# Designing a Minibinder Against a Peptidyl-Prolyl Cis-Trans Isomerase

The target is a eukaryotic peptidyl-prolyl cis-trans isomerase, with this sequence: MKVELFADVVPRAAENFRQFCTGEFRKDGVPIGFKGCTFHRVIKDFMIQGGDFVNGDGTGVCSIYRGVFGDENFKVKHSLPGFLSMANSGPNTNGCQFFITCSKCDWLDGKHVVFGKIIDGLLVMRKIENVPTGPNNKPKLPVIIAQCGEM

The starting binder, a 75-residue minibinder, has this sequence: SDDDEDFDEFLRELFREHRRRGENDFYIFVAQEDPEESRREMEDFFRRNGLPDAFEELERRFGDDLDEFFRRRLR

Structure prediction before any mutation:
């Protein structure tokens, strides 16, 4: 799938995602990012969640700003399927994890920073949305970011 | 592996030229349950984005190894 980042609206969240997407961010000389991580939590008719390259289970936290970073703004709403938004554990706790909306999620407006959207390949997201899941909404078979980067 | 590194470099170089045309978009290729389906989704992506010749070159260089590439990601 192909995504656009709203770097003009939310430059901090967009840059954080960009560097993990390209693998150019380094921690102790080692590139870290989304390549090889999973969508570990999938809820049909709601969202698909991934980007935990630290722990793979939704507990991992990492950003290019070290640790968590603040909610930049809430100007873009969860108004349509295919929006990319930051997962968090409360106000100003953005890290590496993100989700992609599978529906309008307006109850998340003002709580999660929307930073991008799918511009091609929405059907790929729909296929992930419909995978069989087990406990904690974890896909029964791995759904892996095999490759990612800048176009 | 060396094959994965060559594939990464091929894509980086290909999309660097594409990006020079004023586009700054990002790609995410997903592997799930069926490597052949994942390969087909990649082919469809290249076609939809006006890069069918690039996929033919990728297939020539990494041809029979594309299914193995997706299979390795799923292990």
């Amino acid at each position: 799938m192909k995504v656009e980042l709203f770097a003009d609206v939310v430059p901090r969240a967009a840059e954080n995602f960009r560097q993990f997407c390209t693998g150019e961010f380094r921690k102790d000389g080692v590139p870290i990012g989304f390549k090889g991580c999973t969508f570990h939590r999938v809820i049909k008719d709601f969202m698909i969640q991934g980007g935990d390259f630290v722990n793979g289970d939704g507990t991992g936290v990492c950003s290019i700003y070290r640790g968590v970073f603040g909610d930049e703004n809430f100007k873009v709403k969860h108004s349509l399927p295919g929006f990319l938004s930051m997962a968090n554990s409360g106000p100003n706790t953005n890290g590496c994890q993100f989700f992609i909306t599978c529906s309008k999620c307006d109850w998340l407006d003002g709580k999660h920073v929307v930073f991008g959207k799918i511009i091609d390949g929405l059907l790929v997201m729909r296929k992930i949305e419909n995978v069989p899941t087990g406990p904690n909404n974890k896909p029964k078979l791995p759904v892996i970011i095999a490759q990612c980067g800048e176009m | 592996s060396d094959d994965d590194e060559d594939f990464d470099e091929f894509l980086r170089e290909l999309f660097r030229e594409h990006r020079r045309r004023g586009e700054n978009d990002f790609y995410i290729f997903v592997a799930q349950e069926d490597p052949e389906e994942s390969r087909r989704e990649m082919e469809d992506f290249f076609r939809r984005n006006g890069l069918p010749d690039a996929f033919e070159e990728l297939e020539r260089r990494f041809g029979d190894d594309l299914d193995e590439f997706f299979r390795r990601r799923l292990r």

Nothing here was measured in a laboratory: the structures are computed models, and each effect was judged from how a structure prediction model rated the interface.

## 1. Phe7 to Leu and Asp25 to Tyr

The first candidate carried two replacements. Phe7, on the binder's first helix, made only slight contact with the target's Gln147. Asp25, at the start of the binder's first strand, lay against Lys2 and Ile119 of the target, and its backbone hydrogen-bonded to Met151.

Together the replacements were predicted to stabilize the complex, and both were carried into the template. Leu7 touched Gln147 as lightly as Phe7 had. Tyr25 kept the backbone hydrogen bond and extended its contacts to Glu4 and Met151. Removing a negative charge close to the target's Glu4 may have helped, though the pair was not tested separately.

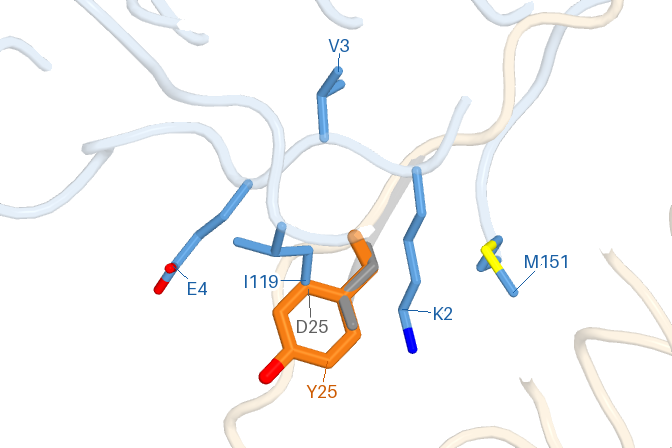
Asp25 to Tyr, with the old side chain in gray, the new one in orange and the target's Lys2, Val3, Glu4, Ile119 and Met151 in blue. Each close-up shows one of several predicted models, with close polar atoms joined by dashes; the discussion ignores those that don't recur across predictions.

## 2. Tyr25 to Gln

The next replacement returned to position 25. In the template, Tyr25 touched the target's Lys2, Glu4, Ile119 and Met151, and its backbone bonded to Met151.

Predicted affinity was essentially unchanged, so the template kept Tyr25. Gln25 held on to Lys2, Ile119 and the backbone hydrogen bond, but lost the side-chain contacts with Glu4 and Met151. An uncharged polar side chain seemed to serve about as well as an aromatic one, which suggests that the ring itself was not essential here.

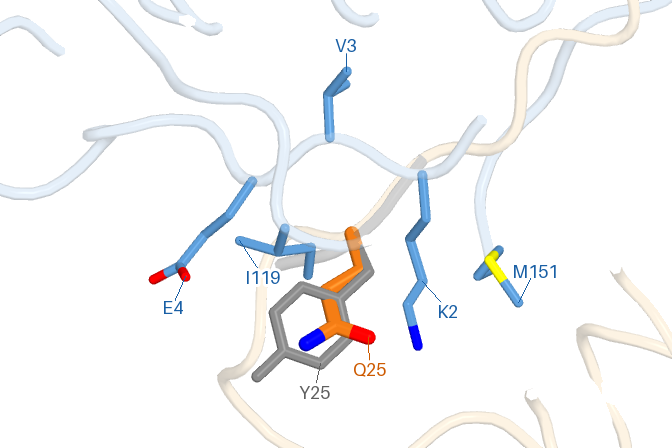
Tyr25 to Gln, shown with the target's Lys2, Val3, Glu4, Ile119 and Met151.

## 3. Phe26 to Trp

Phe26, the next residue along the strand, reached into a patch formed by the target's Leu5, Arg18, Cys21, Gly149 and Glu150, while its backbone hydrogen-bonded to Val3. The replacement exchanged one aromatic side chain for a larger one.

The complex was predicted to be stabilized, and Trp26 entered the template. It kept every contact of Phe26 and added Thr22. Elsewhere, the binder's Arg19 gained a salt bridge with Glu150. The larger aromatic surface probably filled this patch more completely.

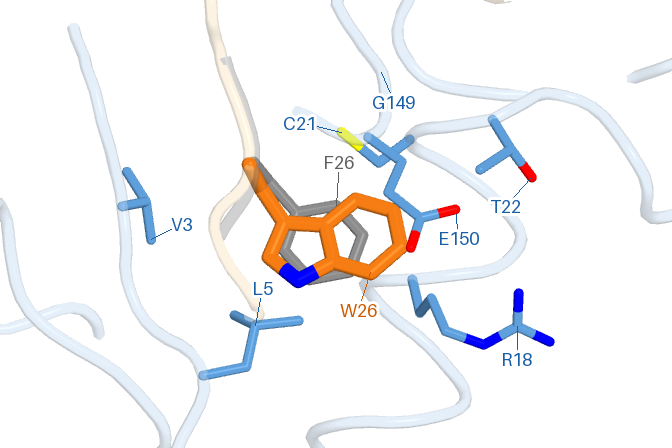
Phe26 to Trp, shown with the target's Val3, Leu5, Arg18, Cys21, Thr22, Gly149 and Glu150.

## 4. Gln32 to Phe

Gln32 sat in the loop after the strand, touching the target's Lys127 and Val143. The replacement put a hydrophobic ring in place of its polar amide.

Predicted affinity decreased sharply, and the template stayed as it was. Phe32 still met Lys127 and gained Val124 and Ile128, but gave up Val143. More hydrophobic contact therefore did not mean a better predicted interface; the bulky ring may simply have suited this site poorly.

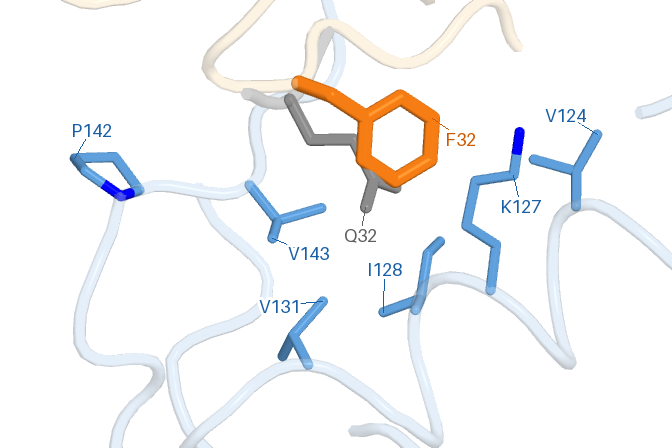
Gln32 to Phe, shown with the target's Val124, Lys127, Ile128, Val131, Pro142 and Val143.

## 5. Phe29 to Trp and Glu37 to Trp

This candidate brought in two tryptophans. Phe29, in the strand, lay against the target's Gln147 and made backbone hydrogen bonds to Ala146 and Gln147. Glu37, on the binder's second helix, formed a salt bridge with Lys127.

The pair was predicted to destabilize the complex, and neither was kept. Trp29 reproduced the contacts of Phe29. Trp37 lay against Lys127 but could not offer it a charge, and the nearby Glu41 lost its own salt bridge to the same lysine. That loss of charge pairing is a plausible cause, but the two replacements cannot be told apart.

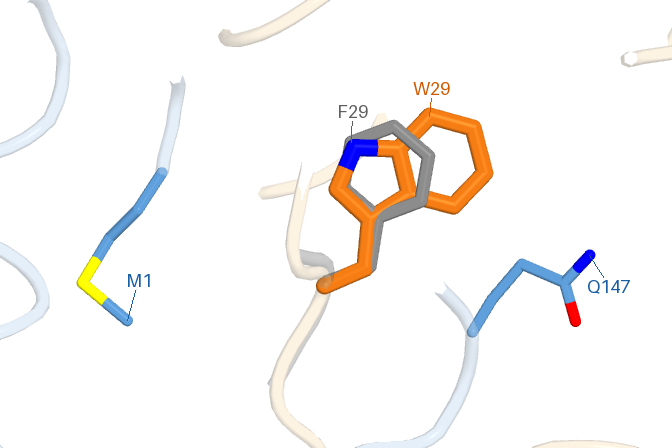
Phe29 to Trp, shown with the target's Met1 and Gln147.

## 6. Asp65 to Arg

Asp65, on the binder's fourth helix, had no steady contact with the target. The replacement reversed its charge.

Predicted affinity increased, and Arg65 joined the template. The new side chain did not touch the target either. Elsewhere, the binder's Glu33 gained a salt bridge with Lys127, while Leu11 lost its contact with Gln147. The contacts do not show how a residue so far from the interface produced the gain.

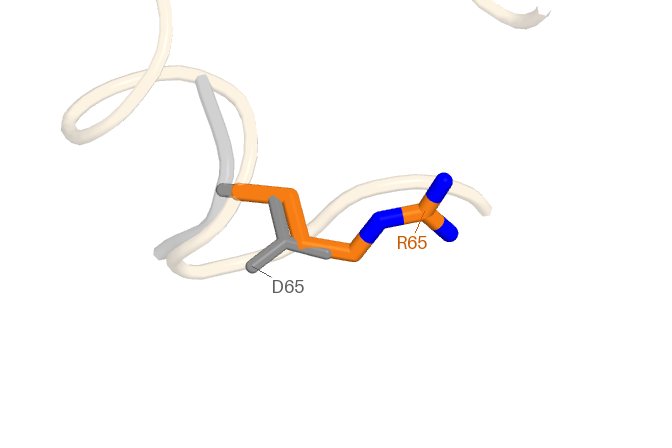
Asp65 to Arg, at a site with no target residue close enough to be drawn.

## 7. Arg73 to Gln

Arg73, near the end of the fourth helix, touched the target's Gly36, Ile144 and Ala146, and its side chain hydrogen-bonded to the backbone of Ala146. The replacement was shorter and uncharged.

It was predicted to destabilize the complex, so Arg73 remained. Gln73 kept its contacts with Ile144 and Ala146 but lost Gly36 and the hydrogen bond. The shorter side chain probably could not cover the same ground.

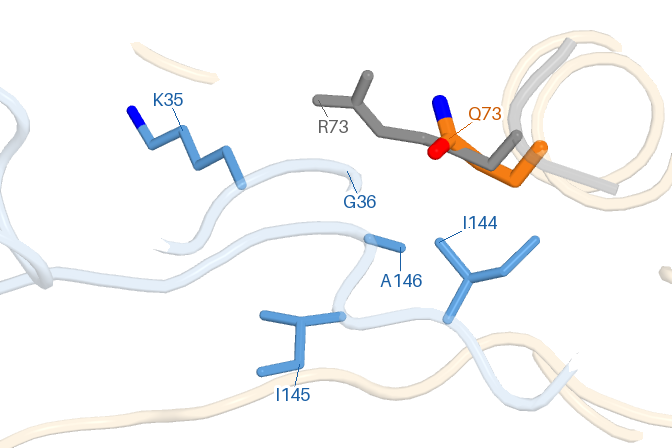
Arg73 to Gln, shown with the target's Lys35, Gly36, Ile144, Ile145 and Ala146.

## 8. Asp8 to Thr and Phe15 to Leu

Both replacements fell on the first helix. Asp8 formed a salt bridge with the target's Lys35, and Phe15 lay against Met151.

Predicted affinity fell heavily, and the template was left alone. Thr8 made hydrogen bonds to Lys35 and Gln147, and Leu15 still touched Met151. The clearest local loss was the negative charge facing Lys35, although this candidate could not separate that effect from the smaller side chain at position 15.

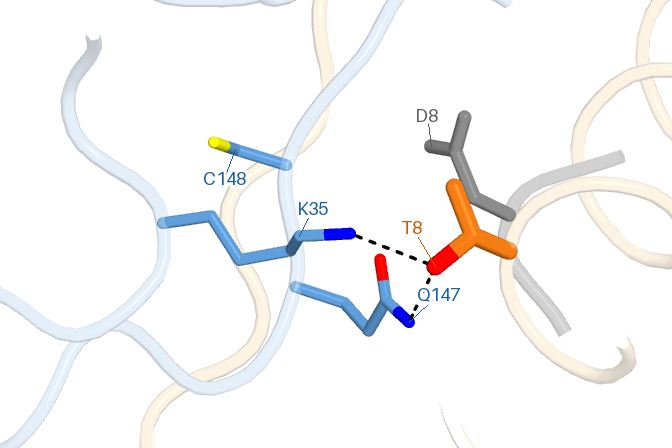
Asp8 to Thr, shown with the target's Lys35, Gln147 and Cys148.

## 9. Gln32 to Phe, with Arg65 present

The replacement from the fourth candidate was made again, now in a template carrying Arg65. Gln32 still touched the target's Lys127 and Val143.

Once more the complex was predicted to be strongly destabilized, and Gln32 stayed. Phe32 met Lys127 and Ile128 but not Val143, and Glu33 beside it lost its salt bridge with Lys127. The poor fit of a large ring remained a reasonable explanation, and the change at position 65 had not removed the problem.

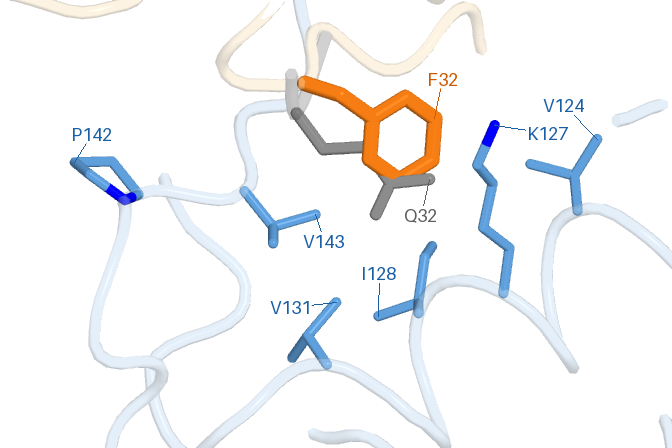
Gln32 to Phe in the template with Arg65, shown with the target's Val124, Lys127, Ile128, Val131, Pro142 and Val143.

## 10. Glu41 to Asp

Glu41, on the second helix, formed a salt bridge with the target's Lys127. The replacement kept the negative charge but shortened the side chain.

Predicted affinity decreased, and Glu41 was retained. Asp41 preserved the salt bridge, yet Gln32 and Glu33 both lost their contacts with Lys127. The shorter acid may have been less well suited to sharing this lysine with its neighbors.

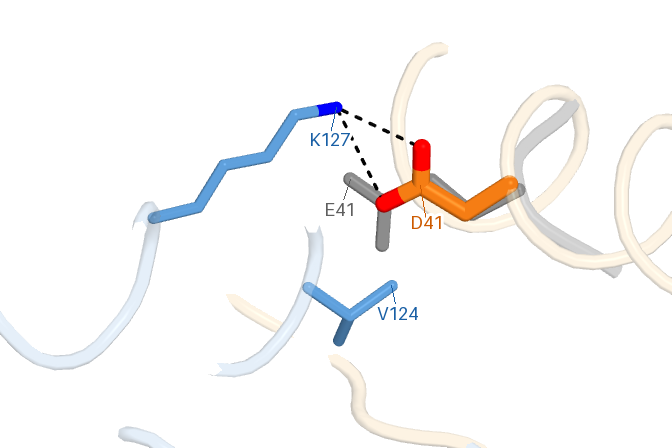
Glu41 to Asp, shown with the target's Val124 and Lys127.

## 11. Asp8 to Gln

Position 8 was now changed alone. Asp8 still held its salt bridge with the target's Lys35, and the replacement was polar but neutral.

The complex was predicted to be much less stable, so Asp8 stayed. Gln8 kept a hydrogen bond to Lys35, but the charge pairing was gone. As with threonine earlier, a hydrogen bond did not appear to make up for the missing negative charge.

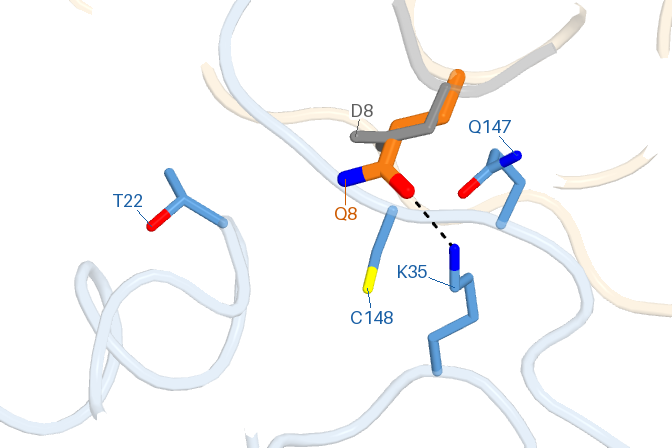
Asp8 to Gln, shown with the target's Thr22, Lys35, Gln147 and Cys148.

## 12. Asn24 to Arg

Asn24, in the loop just before the strand, had no steady contact with the target. The replacement introduced a long, positively charged side chain.

Predicted affinity barely moved, and the template kept Asn24. Arg24 did form a salt bridge with the target's Glu150, while the binder's Arg19 lost its contact with Met151. Because Arg19 already paired with Glu150 in the template, a second positive charge may have added little.

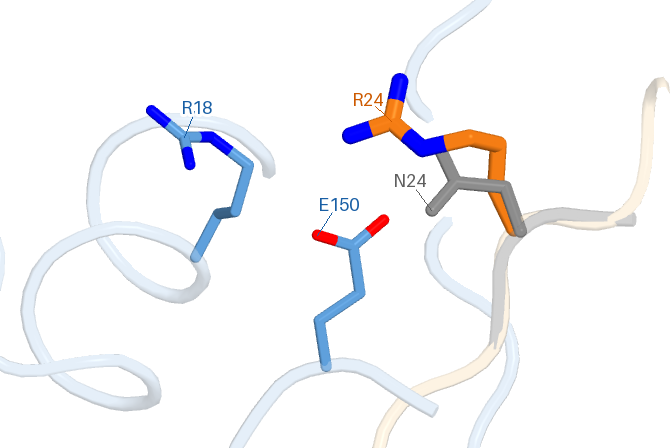
Asn24 to Arg, shown with the target's Arg18 and Glu150.

## 13. Gln32 to Tyr

Position 32 was tried with another ring, this one bearing a polar hydroxyl. As before, Gln32 touched the target's Lys127 and Val143.

The replacement was predicted to destabilize the complex, though less severely than phenylalanine had, and it was not adopted. Tyr32 kept Lys127 and lost Val143, and the Glu33 salt bridge with Lys127 disappeared again. Aromatic bulk was the feature common to both unfavorable residues.

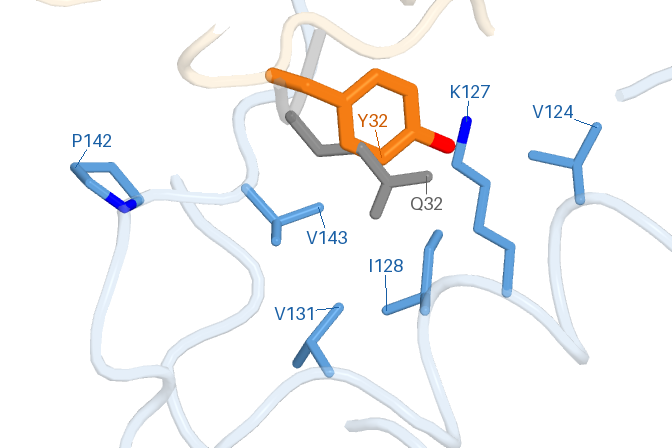
Gln32 to Tyr, shown with the target's Val124, Lys127, Ile128, Val131, Pro142 and Val143.

## 14. Glu41 to Asp and Arg73 to Gln

Two replacements already seen singly were now combined. Glu41 formed its salt bridge with the target's Lys127; Arg73 touched Gly36, Ile144 and Ala146 and hydrogen-bonded to the backbone of Ala146.

Predicted affinity decreased, and both original residues stayed. Asp41 kept the salt bridge and added a contact with Val124, but Gln73 retained only Ala146. Both side chains were shorter than those they replaced, in line with the loss predicted for each alone.

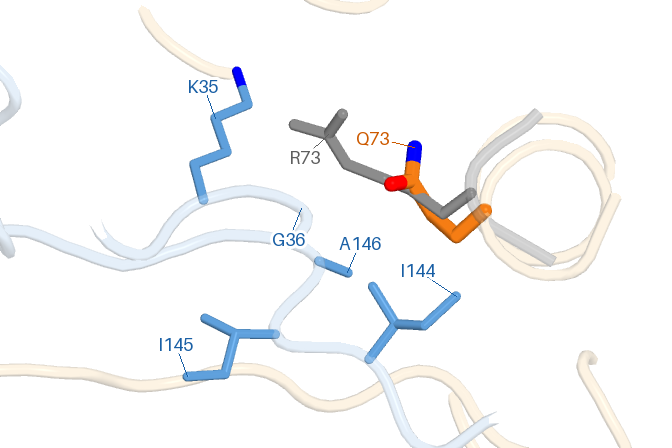
Arg73 to Gln from the paired candidate, shown with the target's Lys35, Gly36, Ile144, Ile145 and Ala146.

## 15. Phe29 to Pro

Phe29 sat mid-strand, with backbone hydrogen bonds to the target's Ala146 and Gln147 and side-chain contact with Gln147. The replacement was proline.

The complex was predicted to be strongly destabilized, and Phe29 was kept. The model could not place Pro29 reliably, so its contacts cannot be described. Proline generally disrupts strands, which probably explains the result.

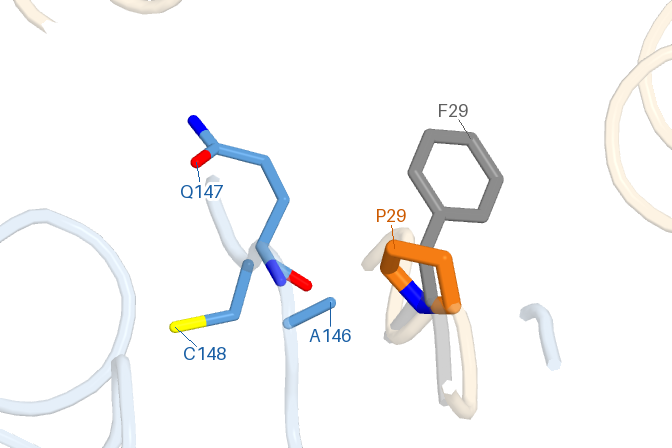
Phe29 to Pro, shown with the target's Ala146, Gln147 and Cys148.

## 16. Tyr25 to Phe and Ala31 to Ile

The last candidate altered both ends of the strand. Tyr25 touched the target's Lys2, Glu4 and Ile119, with a backbone hydrogen bond to Met151. Ala31 made a backbone hydrogen bond to Ile144.

Predicted affinity dropped steeply, and neither replacement was kept. Phe25 matched the contacts of Tyr25, and Ile31 kept its backbone bond while adding Ala146. Glu33 and Gln32 lost their contacts with Lys127. The local contacts do not explain so large a drop, nor which replacement caused it.

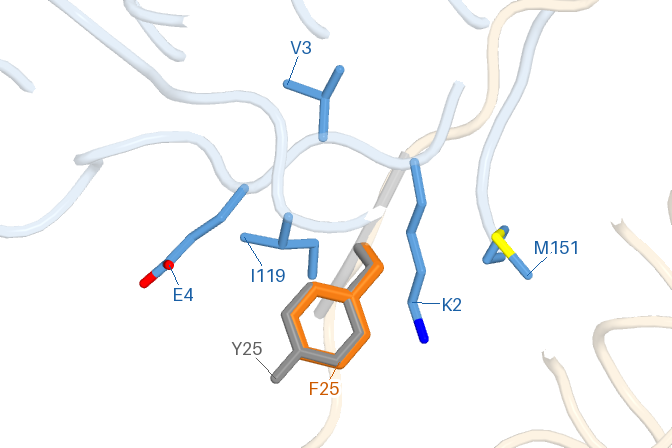
Tyr25 to Phe, shown with the target's Lys2, Val3, Glu4, Ile119 and Met151.

## The final design

The best design was the template left after the sixth candidate, carrying Leu7, Tyr25, Trp26 and Arg65. Its predicted affinity was much higher than that of the starting binder.

Final sequence: SDDDEDLDEFLRELFREHRRRGENYWYIFVAQEDPEESRREMEDFFRRNGLPDAFEELERRFGDRLDEFFRRRLR

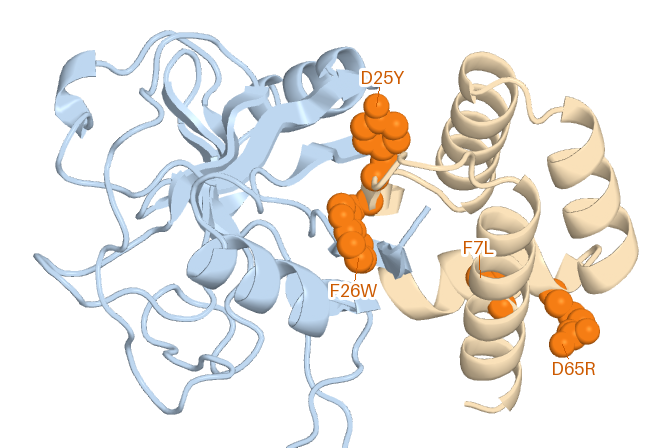
The whole final complex, with the target in pale blue, the binder in pale orange and the side chains that differ from the start as orange spheres.

## What this target wants from a binder

The predictions favor a binder strand, residues 25 to 31, that pairs with the target through backbone hydrogen bonds. Proline at position 29 should be avoided. Position 26 favors a large aromatic, with Trp ahead of Phe. Position 25 accepted Tyr or Gln about equally; Phe there remains in doubt, because it was tried only alongside Ile31.

Around the strand, charge matters. Position 8 favors an acid facing the target's Lys35, since neutral Gln fared much worse on its own. The target's Lys127 favors acids at positions 33, 37 and 41, with Glu preferred to Asp at 41; the case for Glu37 is weaker, as it was changed only together with Phe29. Position 32, beside the same lysine, favors Gln over Phe or Tyr.

Position 73 favors the long, charged Arg over Gln. Arg65 helped without touching the target, a reminder that contacts alone do not account for every prediction. Phe45, Arg48 and Asn49 also meet the target, but they were never varied, so their importance remains untested.